# Mutating a minibinder against dUTP diphosphatase

The target is dUTP diphosphatase, an enzyme that hydrolyzes dUTP and so helps keep uracil out of DNA. The site consists mainly of a strand near its N-terminus and the arginine-bearing loop that follows, with contributions from other loops.

Target sequence: MMTGHKNISIRRLHPDAHPLRRGSSQAAATDVAYVGDKSIVIHPGQVVKVPTGWAFAVPDQIAMQVLPRSGLSTKRFLRPANTPGLLDPDYRGELFVALENFGNNVARIDPGEYIAQIMFVPFYKPMFQIENVLSDTERGDGGFGSTEERGRG

Starting minibinder, 92 residues: MNRKVKAFNDDLAENQISLAEVIDLETGNILSIQIFKEDGGFVAYVEDLKKNEDGTVTMSAGTNLPVEPLEEFTEEDILEIAERFDEWEAEQ

Predicted structure:
């Protein structure tokens, strides 16, 4: 049923972990913050493993994705190196964000700063079948002929 | 009621006015309160995070509450929102 947000249990692993928050009352994604005592300095090209202080019990057939915050990416050139990141559904440990400095200047993040967002997305587990020939479609990319036939109809 | 307010206003989103947790010191339950500026006025998005026996928390209820458009929300203002949420939840 439609109870996804009610079915995601979370654990605060550090007493100073900042709350999960939305960017607006209508936001689909949830921001996560750096938990720590000191600023982290990130040199150009460096990837730093940033703790969030939270663990998640992700339900079956739901994936958690780790996504960039647009302001952090566009203004400070910091992004999750493995975006969109995918959290293993059976992982119960702390969420870390692998934060990359893809700019030309030294960057810094302070304790409590929100450094990524997460989103929970339903997914299918397909069974792949190898075929020598894939099925064709009427539309294909045959150009004007297919649409002209429909118009004459 | 024995509650503690903890504010997290250091890095707010653009349209966000306040972010706080109200912690029930007897149960460990948390109200997560996020206040946004929206077209029709200020809105408090409140989530009730019930503590499970294994130490995790799960959202049991949530709603939006219209609030006065203040530039700053004090602990007293946050606790008032928590009381309004308690009344709303009791009526569900």
């Amino acid at each position: 049923m439609m109870t996804g947000h009610k079915n995601i249990s979370i654990r605060r692993l550090h007493p100073d972990a900042h709350p999960l928050r939305r960017g607006s009352s209508q936001a689909a994604a949830t921001d996560v913050a750096y938990v720590g005592d000191k600023s982290i300095v990130i040199h150009p090209g460096q990837v730093v493993k940033v703790p969030t202080g939270w663990a998640f019990a992700v339900p079956d057939q739901i994936a958690m994705q780790v996504l960039p915050r647009s302001g952090l990416s566009t203004k400070r050139f910091l992004r999750p190196a493995n975006t969109p990141g995918l959290l293993d559904p059976d992982y119960r440990g702390e969420l870390f964000v692998a934060l990359e400095n893809f700019g030309n200047n030294v960057a810094r993040i302070d304790p409590g700063e929100y450094i990524a967002q997460i989103m929970f997305v339903p997914f299918y587990k397909p069974m792949f079948q190898i075929e020598n020939v894939l099925s064709d479609t009427e539309r294909g990319d045959g150009g004007f002929g297919s649409t002209e036939e429909r118009g004459r109809g | 009621m024995n509650r503690k307010v903890k504010a997290f206003n250091d890095d707010l989103a653009e349209n966000q006015i306040s972010l706080a947790e109200v912690i029930d010191l007897e149960t460990g339950n948390i109200l997560s309160i996020q206040i946004f500026k929206e077209d029709g006025g200020f809105v408090a998005y409140v989530e009730d995070l019930k503590k499970n026996e294994d130490g995790t928390v799960t959202m049991s209820a949530g709603t939006n509450l219209p609030v006065e458009p203040l530039e700053e929300f004090t602990e007293e203002d946050i606790l008032e929102i928590a009381e309004r949420f308690d009344e709303w939840e009791a009526e569900q």

Nothing here is measured: all structures and binding outcomes are computational predictions. Each variant is made from, and compared with, the incumbent, meaning the best design so far. Mutations are always in the binder.

1. Q: Does Gln16Leu disrupt the binder's association with the target?
A: Yes, predicted association is weakened, and the starting design remains the incumbent. Gln16, in a binder loop, hydrogen-bonds to target Arg21. The variant has no reliable modelled pose, but a leucine side chain cannot make that bond, which plausibly explains the loss.

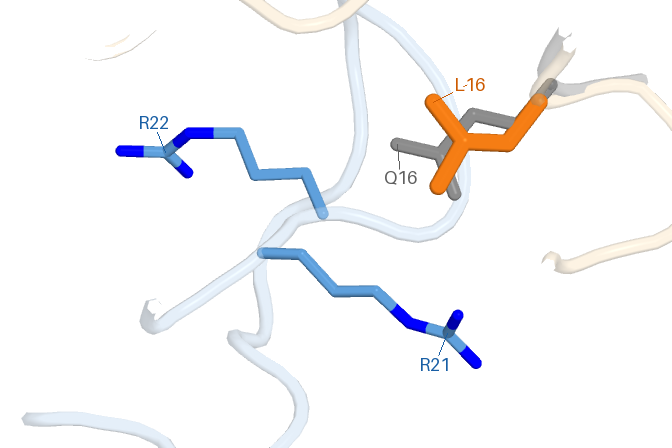
Gln16Leu beside target Arg21 and Arg22, with the old side chain gray, the new one orange and target residues blue. Dashes in these pictures mark polar contacts in a single prediction; some don't hold up in repeat predictions, and the text doesn't count them.

2. Q: If Leu19Thr were made, would you call the result a stronger or weaker binder?
A: Much weaker, by prediction. Leu19, on the binder's second strand, rests against target Pro19 and Arg21, and with threonine no dependable complex emerges. The shorter, more polar side chain probably covers that surface poorly.

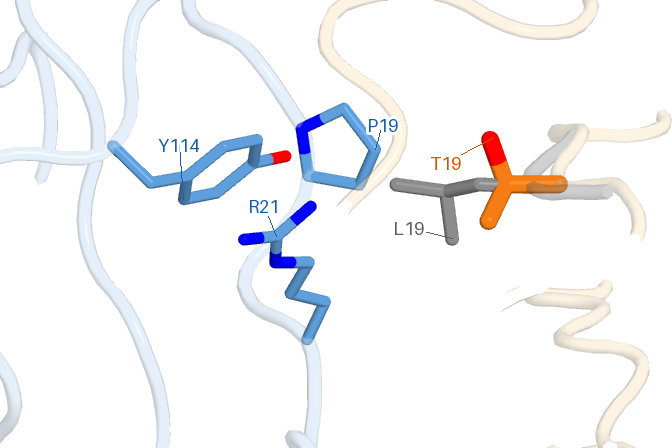
Leu19Thr laid onto the incumbent's pose, with target Pro19, Arg21 and Tyr114.

3. Q: Is Gln34Tyr + Tyr45Glu + Asp54Leu an upgrade?
A: No, a large predicted downgrade. Binder Gln34, on strand three, touches target Arg21 and hydrogen-bonds to the backbone of target Arg22. Binder Tyr45, on strand four, lies against that same Arg22, while binder Asp54, in a loop, has a backbone hydrogen bond to target Arg11. The variant cannot be placed reliably, and no single mutation can be blamed.

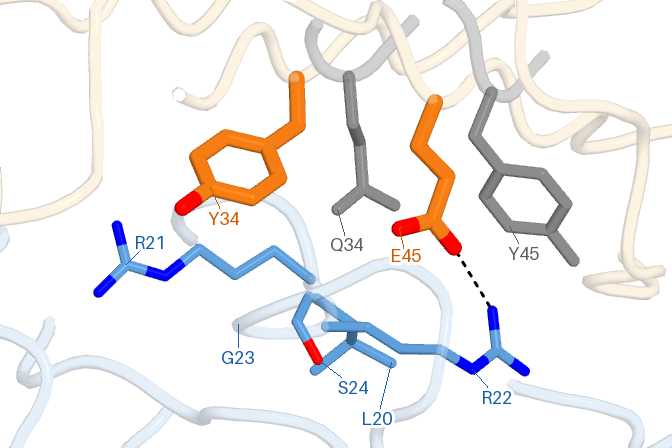
Gln34Tyr + Tyr45Glu beside the target loop from Leu20 to Ser24.

4. Q: Does Asp11Pro + Gln16Arg + Gln34Asn disrupt association?
A: Yes, predicted association is severely disrupted, leaving the pose uncertain. Binder Asp11, in a loop, forms a salt bridge with target Arg69 and hydrogen bonds with target Arg21 and Tyr114. Proline removes its charge and constrains the backbone. Binder Arg16 could repel target Arg21, and binder Asn34 may fall short of the target's Arg22 backbone. Any of these could contribute.

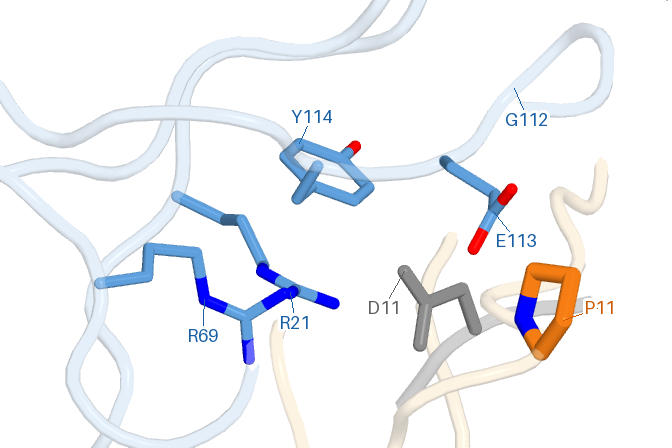
Asp11Pro with target Arg21, Arg69, Glu113 and Tyr114.

5. Q: Would you call the Glu21Trp variant a stronger or weaker binder?
A: Far weaker, as computed. Glu21, on the binder's second strand, makes a salt bridge with target Arg12 and leans on target Pro19. Tryptophan yields no convincing pose, perhaps because it removes the charge, adds bulk, or both.

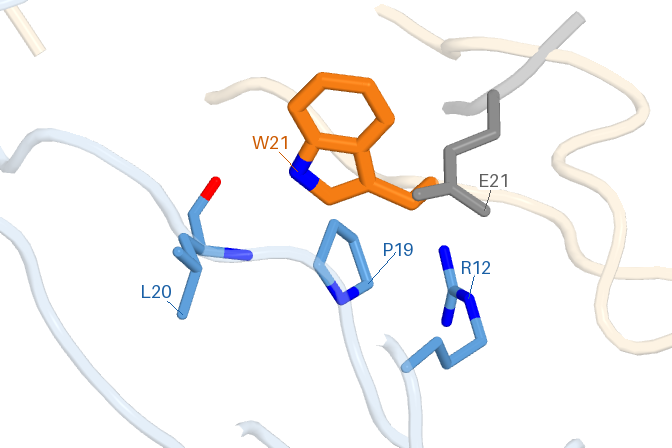
Glu21Trp laid onto the incumbent's pose, with target Arg12, Pro19 and Leu20.

6. Q: Is Phe8Ile an upgrade?
A: No, a steep predicted downgrade. Phe8, in a binder loop, lies against target His18 and Pro19. Isoleucine is also hydrophobic, yet its contacts cannot be modelled with confidence. This suggests that a flat aromatic face suits those two rings better than a branched chain does.

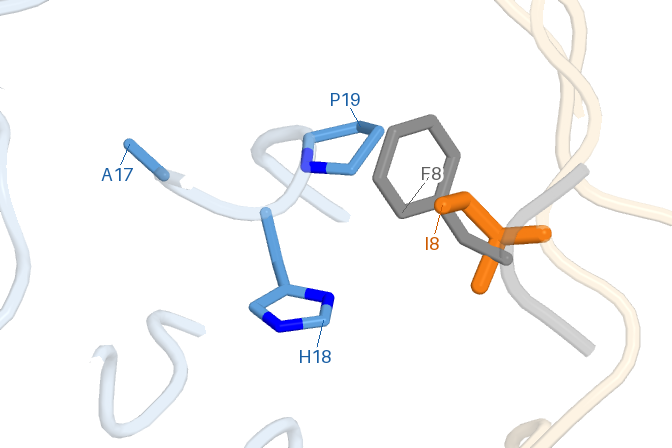
Phe8Ile with target Ala17, His18 and Pro19.

7. Q: Does Leu19Val disrupt association?
A: Yes, the predicted disruption is large, with no trustworthy pose. Valine is nonpolar, so polarity alone is unlikely to explain the threonine result. Both are shorter than leucine and branch next to the backbone, so both may fail to reach target Pro19 and Arg21.

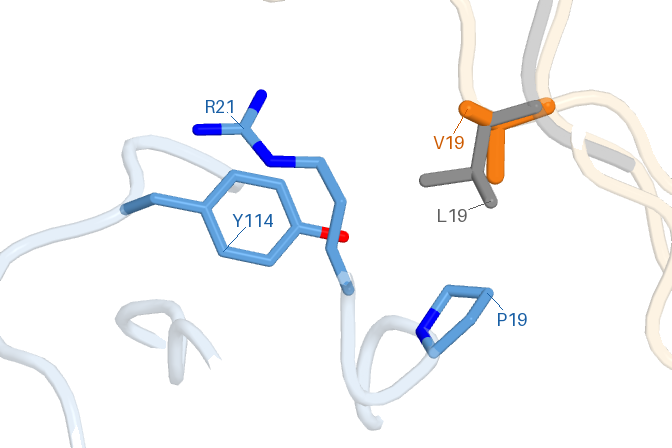
Leu19Val with target Pro19, Arg21 and Tyr114.

8. Q: If Glu21Leu were made, would the binder be stronger or weaker?
A: Much weaker in the model, which settles on no clear complex. Leucine is far smaller than tryptophan but is equally unable to pair with target Arg12. The lost salt bridge is therefore the likelier common cause.

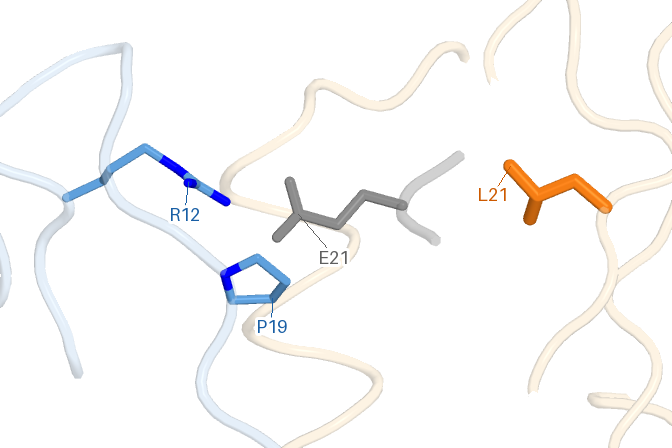
Glu21Leu laid onto the incumbent's pose, with target Arg12 and Pro19.

9. Q: Is Gln16Gly + Glu21Ile + Asp54Gly an upgrade?
A: No, a major predicted downgrade, with no reliable placement. Isoleucine again removes the partner of target Arg12, which may be enough. The glycines could also loosen the binder loops that hydrogen-bond to target Arg21 and Arg11, and these effects cannot be separated.

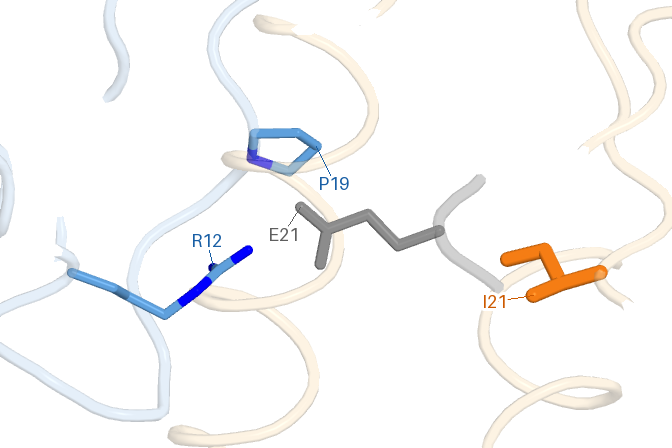
Glu21Ile laid onto the incumbent's pose, with target Arg12 and Pro19.

10. Q: Does Asp11Glu disrupt association?
A: No, predicted association is about the same, and the incumbent keeps Asp11. The longer acid loses the salt bridge to target Arg69 and the hydrogen bond to the backbone of target Tyr114. It retains the backbone hydrogen bond to target Arg21 and still touches target Tyr114 and the like-charged Glu113. Binder Gln16 gains packing against target Arg21, so the lost bonds may be either dispensable or offset.

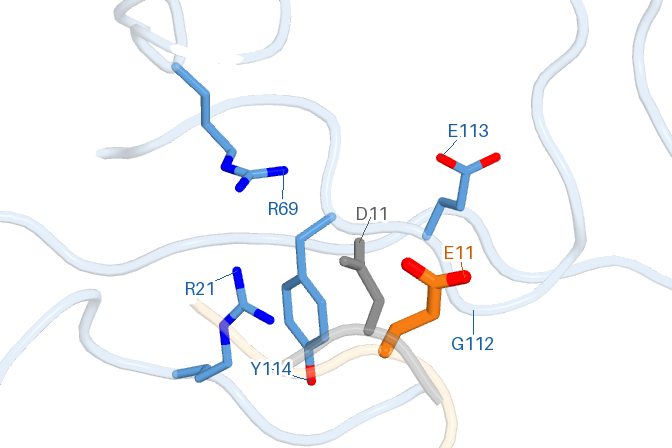
Asp11Glu with target Arg21, Arg69, Glu113 and Tyr114.

11. Q: Would Leu12Gly give a stronger or weaker binder?
A: Far weaker, by prediction, and without a dependable pose. Binder Leu12 only grazes target Arg21, so contacts do not explain this. Glycine may make its loop too flexible to position the neighboring residues.

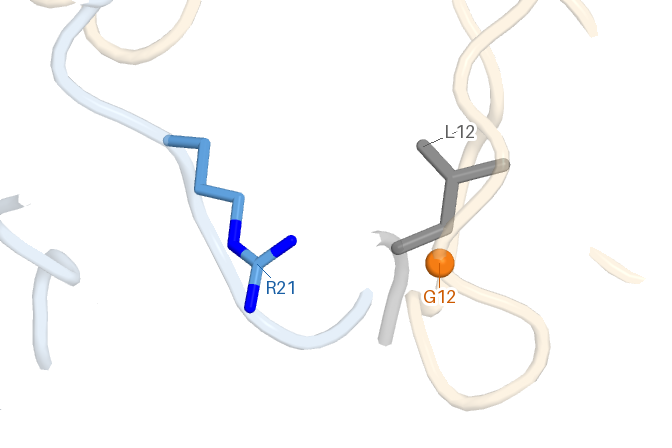
Leu12Gly laid onto the incumbent's pose, with target Arg21.

12. Q: Is Ser32Val an upgrade?
A: Yes, a predicted upgrade, and it becomes the incumbent. Ser32, on the binder's third strand, has no consistent target contact, whereas valine brushes target Pro19 and Leu20. That light nonpolar contact may help, as may valine's preference for strands.

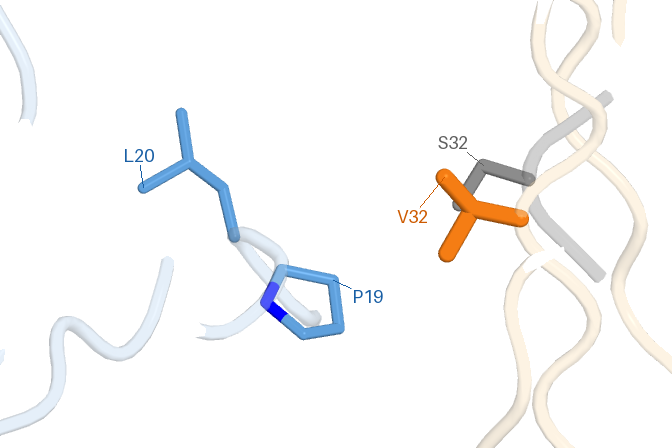
Ser32Val with target Pro19 and Leu20.

13. Q: Does Gly62Glu disrupt association?
A: No, predicted association is promoted, and Glu62 joins Val32 in the incumbent. Gly62, on the binder's fifth strand, makes no lasting contact, while glutamate hydrogen-bonds to target His5. The gain could come from that bond or from a steadier strand once glycine is gone.

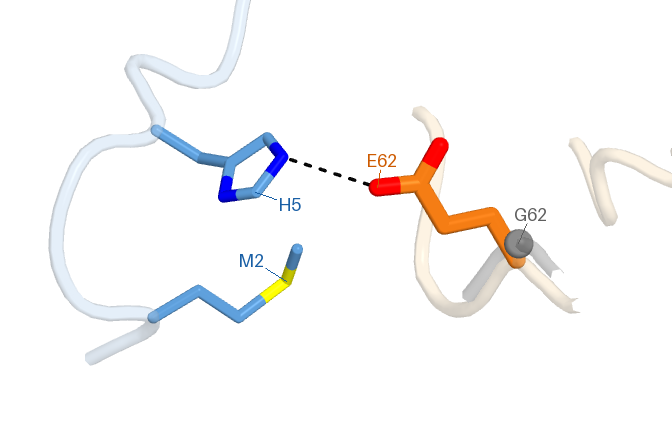
Gly62Glu with target Met2 and His5.

14. Q: If Asp54Ile were made, would you call the result stronger or weaker?
A: Weaker, as modelled, so the binder keeps Asp54. Its backbone hydrogen bond to target Arg11 gives way to a glancing contact. Elsewhere, binder Lys6, Tyr45 and Thr56 lose contacts with target Pro15, Ser25 and Ser9, respectively. Binder Ala13 gains contact with target Gly23, as do binder Phe36 and Glu38 with target Ser25. Aspartate may better suit the loop's shape and the nearby positive charge.

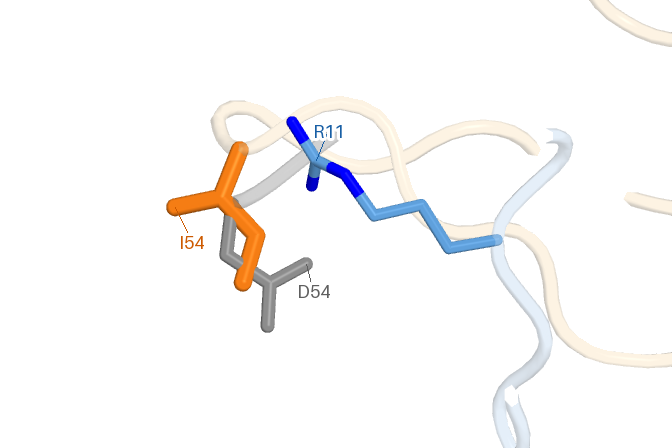
Asp54Ile with target Arg11.

15. Q: Is Lys6Tyr + Glu21Arg + Ser60Ala an upgrade?
A: No, a large computed downgrade that leaves the complex unresolved. Binder Lys6, on strand one, hydrogen-bonds to the backbone of target Pro15, while binder Ser60, on strand five, has no regular partner. Arginine at binder position 21 would turn attraction to target Arg12 into repulsion, making it the leading suspect, though it is not tested alone.

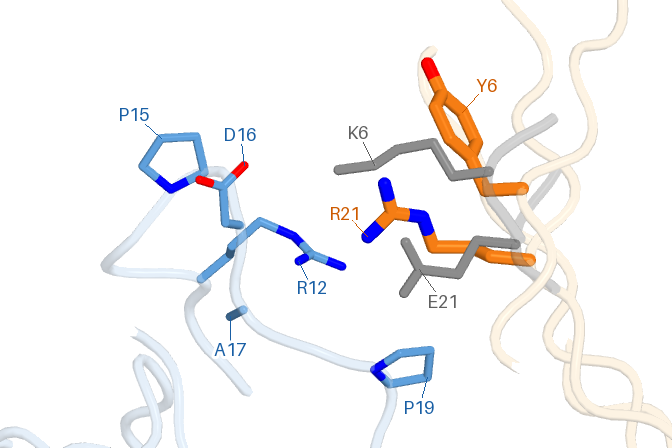
Lys6Tyr + Glu21Arg with target Arg12, Pro15, Asp16 and Pro19.

16. Q: Does Leu19Asp disrupt association?
A: Yes, predicted association is badly disrupted, and no firm pose remains. The incumbent's Leu19 nestles against target Pro19, Arg21 and Tyr114. An acid might seem a good partner for arginine, but aspartate is short and costly to bury. As with threonine and valine, lost nonpolar packing is the likely problem.

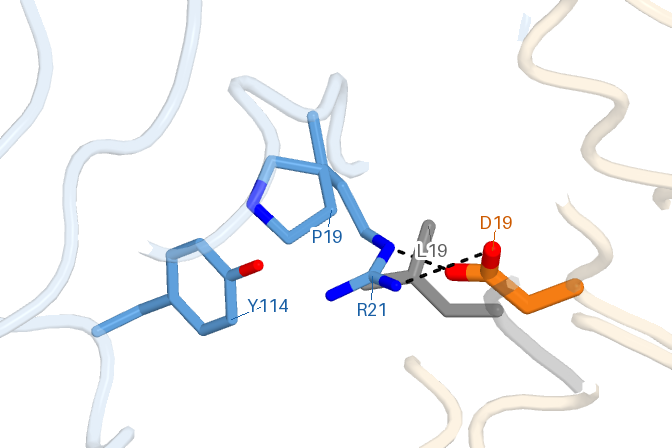
Leu19Asp with target Pro19, Arg21 and Tyr114.

17. Q: Would Phe8Tyr + Val57Phe + Asn64Asp give a stronger or weaker binder?
A: Stronger, by prediction, and all three mutations are kept. Binder Tyr8 preserves the aromatic contact with target His18 and Pro19. On the binder's fifth strand, Phe57 keeps the backbone pairing with target Ile10 but loses valine's packing there, and Asp64 skims target Ser25 just as asparagine does. Binder Lys6 and Thr56 lose their contacts with target Pro15 and Ser9. The contacts do not explain the gain, and no one mutation can take the credit.

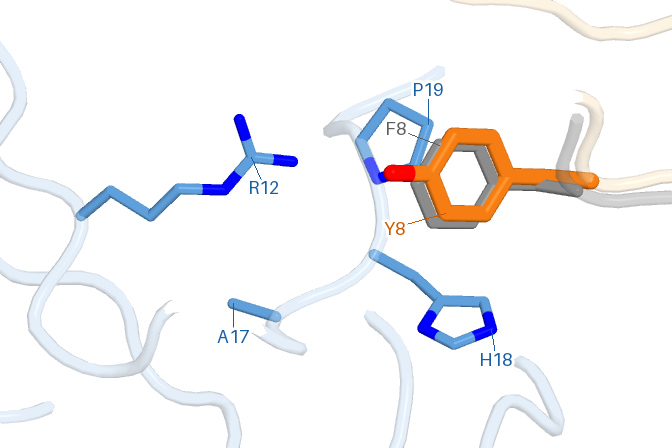
Phe8Tyr with target Arg12, Ala17, His18 and Pro19.

The best design overall carries Phe8Tyr + Ser32Val + Val57Phe + Gly62Glu + Asn64Asp. It is predicted to bind far better than the starting design, and its interface is modelled with confidence.

Final sequence: MNRKVKAYNDDLAENQISLAEVIDLETGNILVIQIFKEDGGFVAYVEDLKKNEDGTFTMSAETDLPVEPLEEFTEEDILEIAERFDEWEAEQ

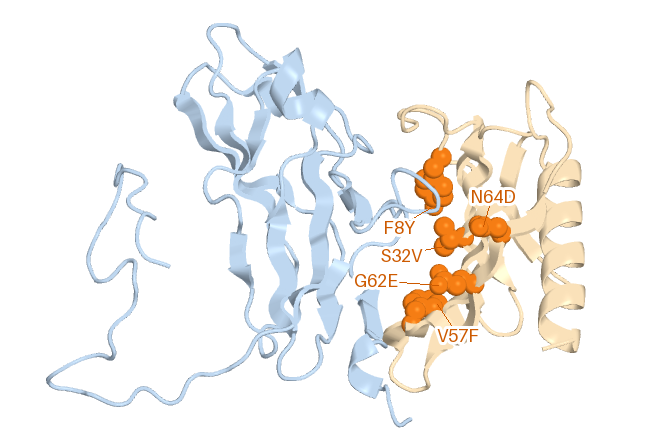
The final complex, with the target pale blue, the binder pale orange and side chains that differ from the start as orange spheres.

The predictions favor a binder that surrounds target Pro19 with an aromatic ring at binder position 8, leucine at 19, and glutamate at 21, where it also pairs with target Arg12. In the binder's loops, they favor leucine over glycine at 12, a hydrogen-bonding glutamine at 16 and aspartate at 54, while either acid serves at 11. Valine at 32 and glutamate at 62 each help.

The best model also pairs the backbone of binder position 57 with target Ile10, and sets binder Gln34, Phe36 and Tyr45 along the target loop from Arg21 to Ser25, although their individual contributions are untested. The predictions argue against shortening or charging the side chain at binder position 19, removing the acid at 21, trading the ring at 8 for isoleucine, or putting aliphatic side chains at 16 and 54.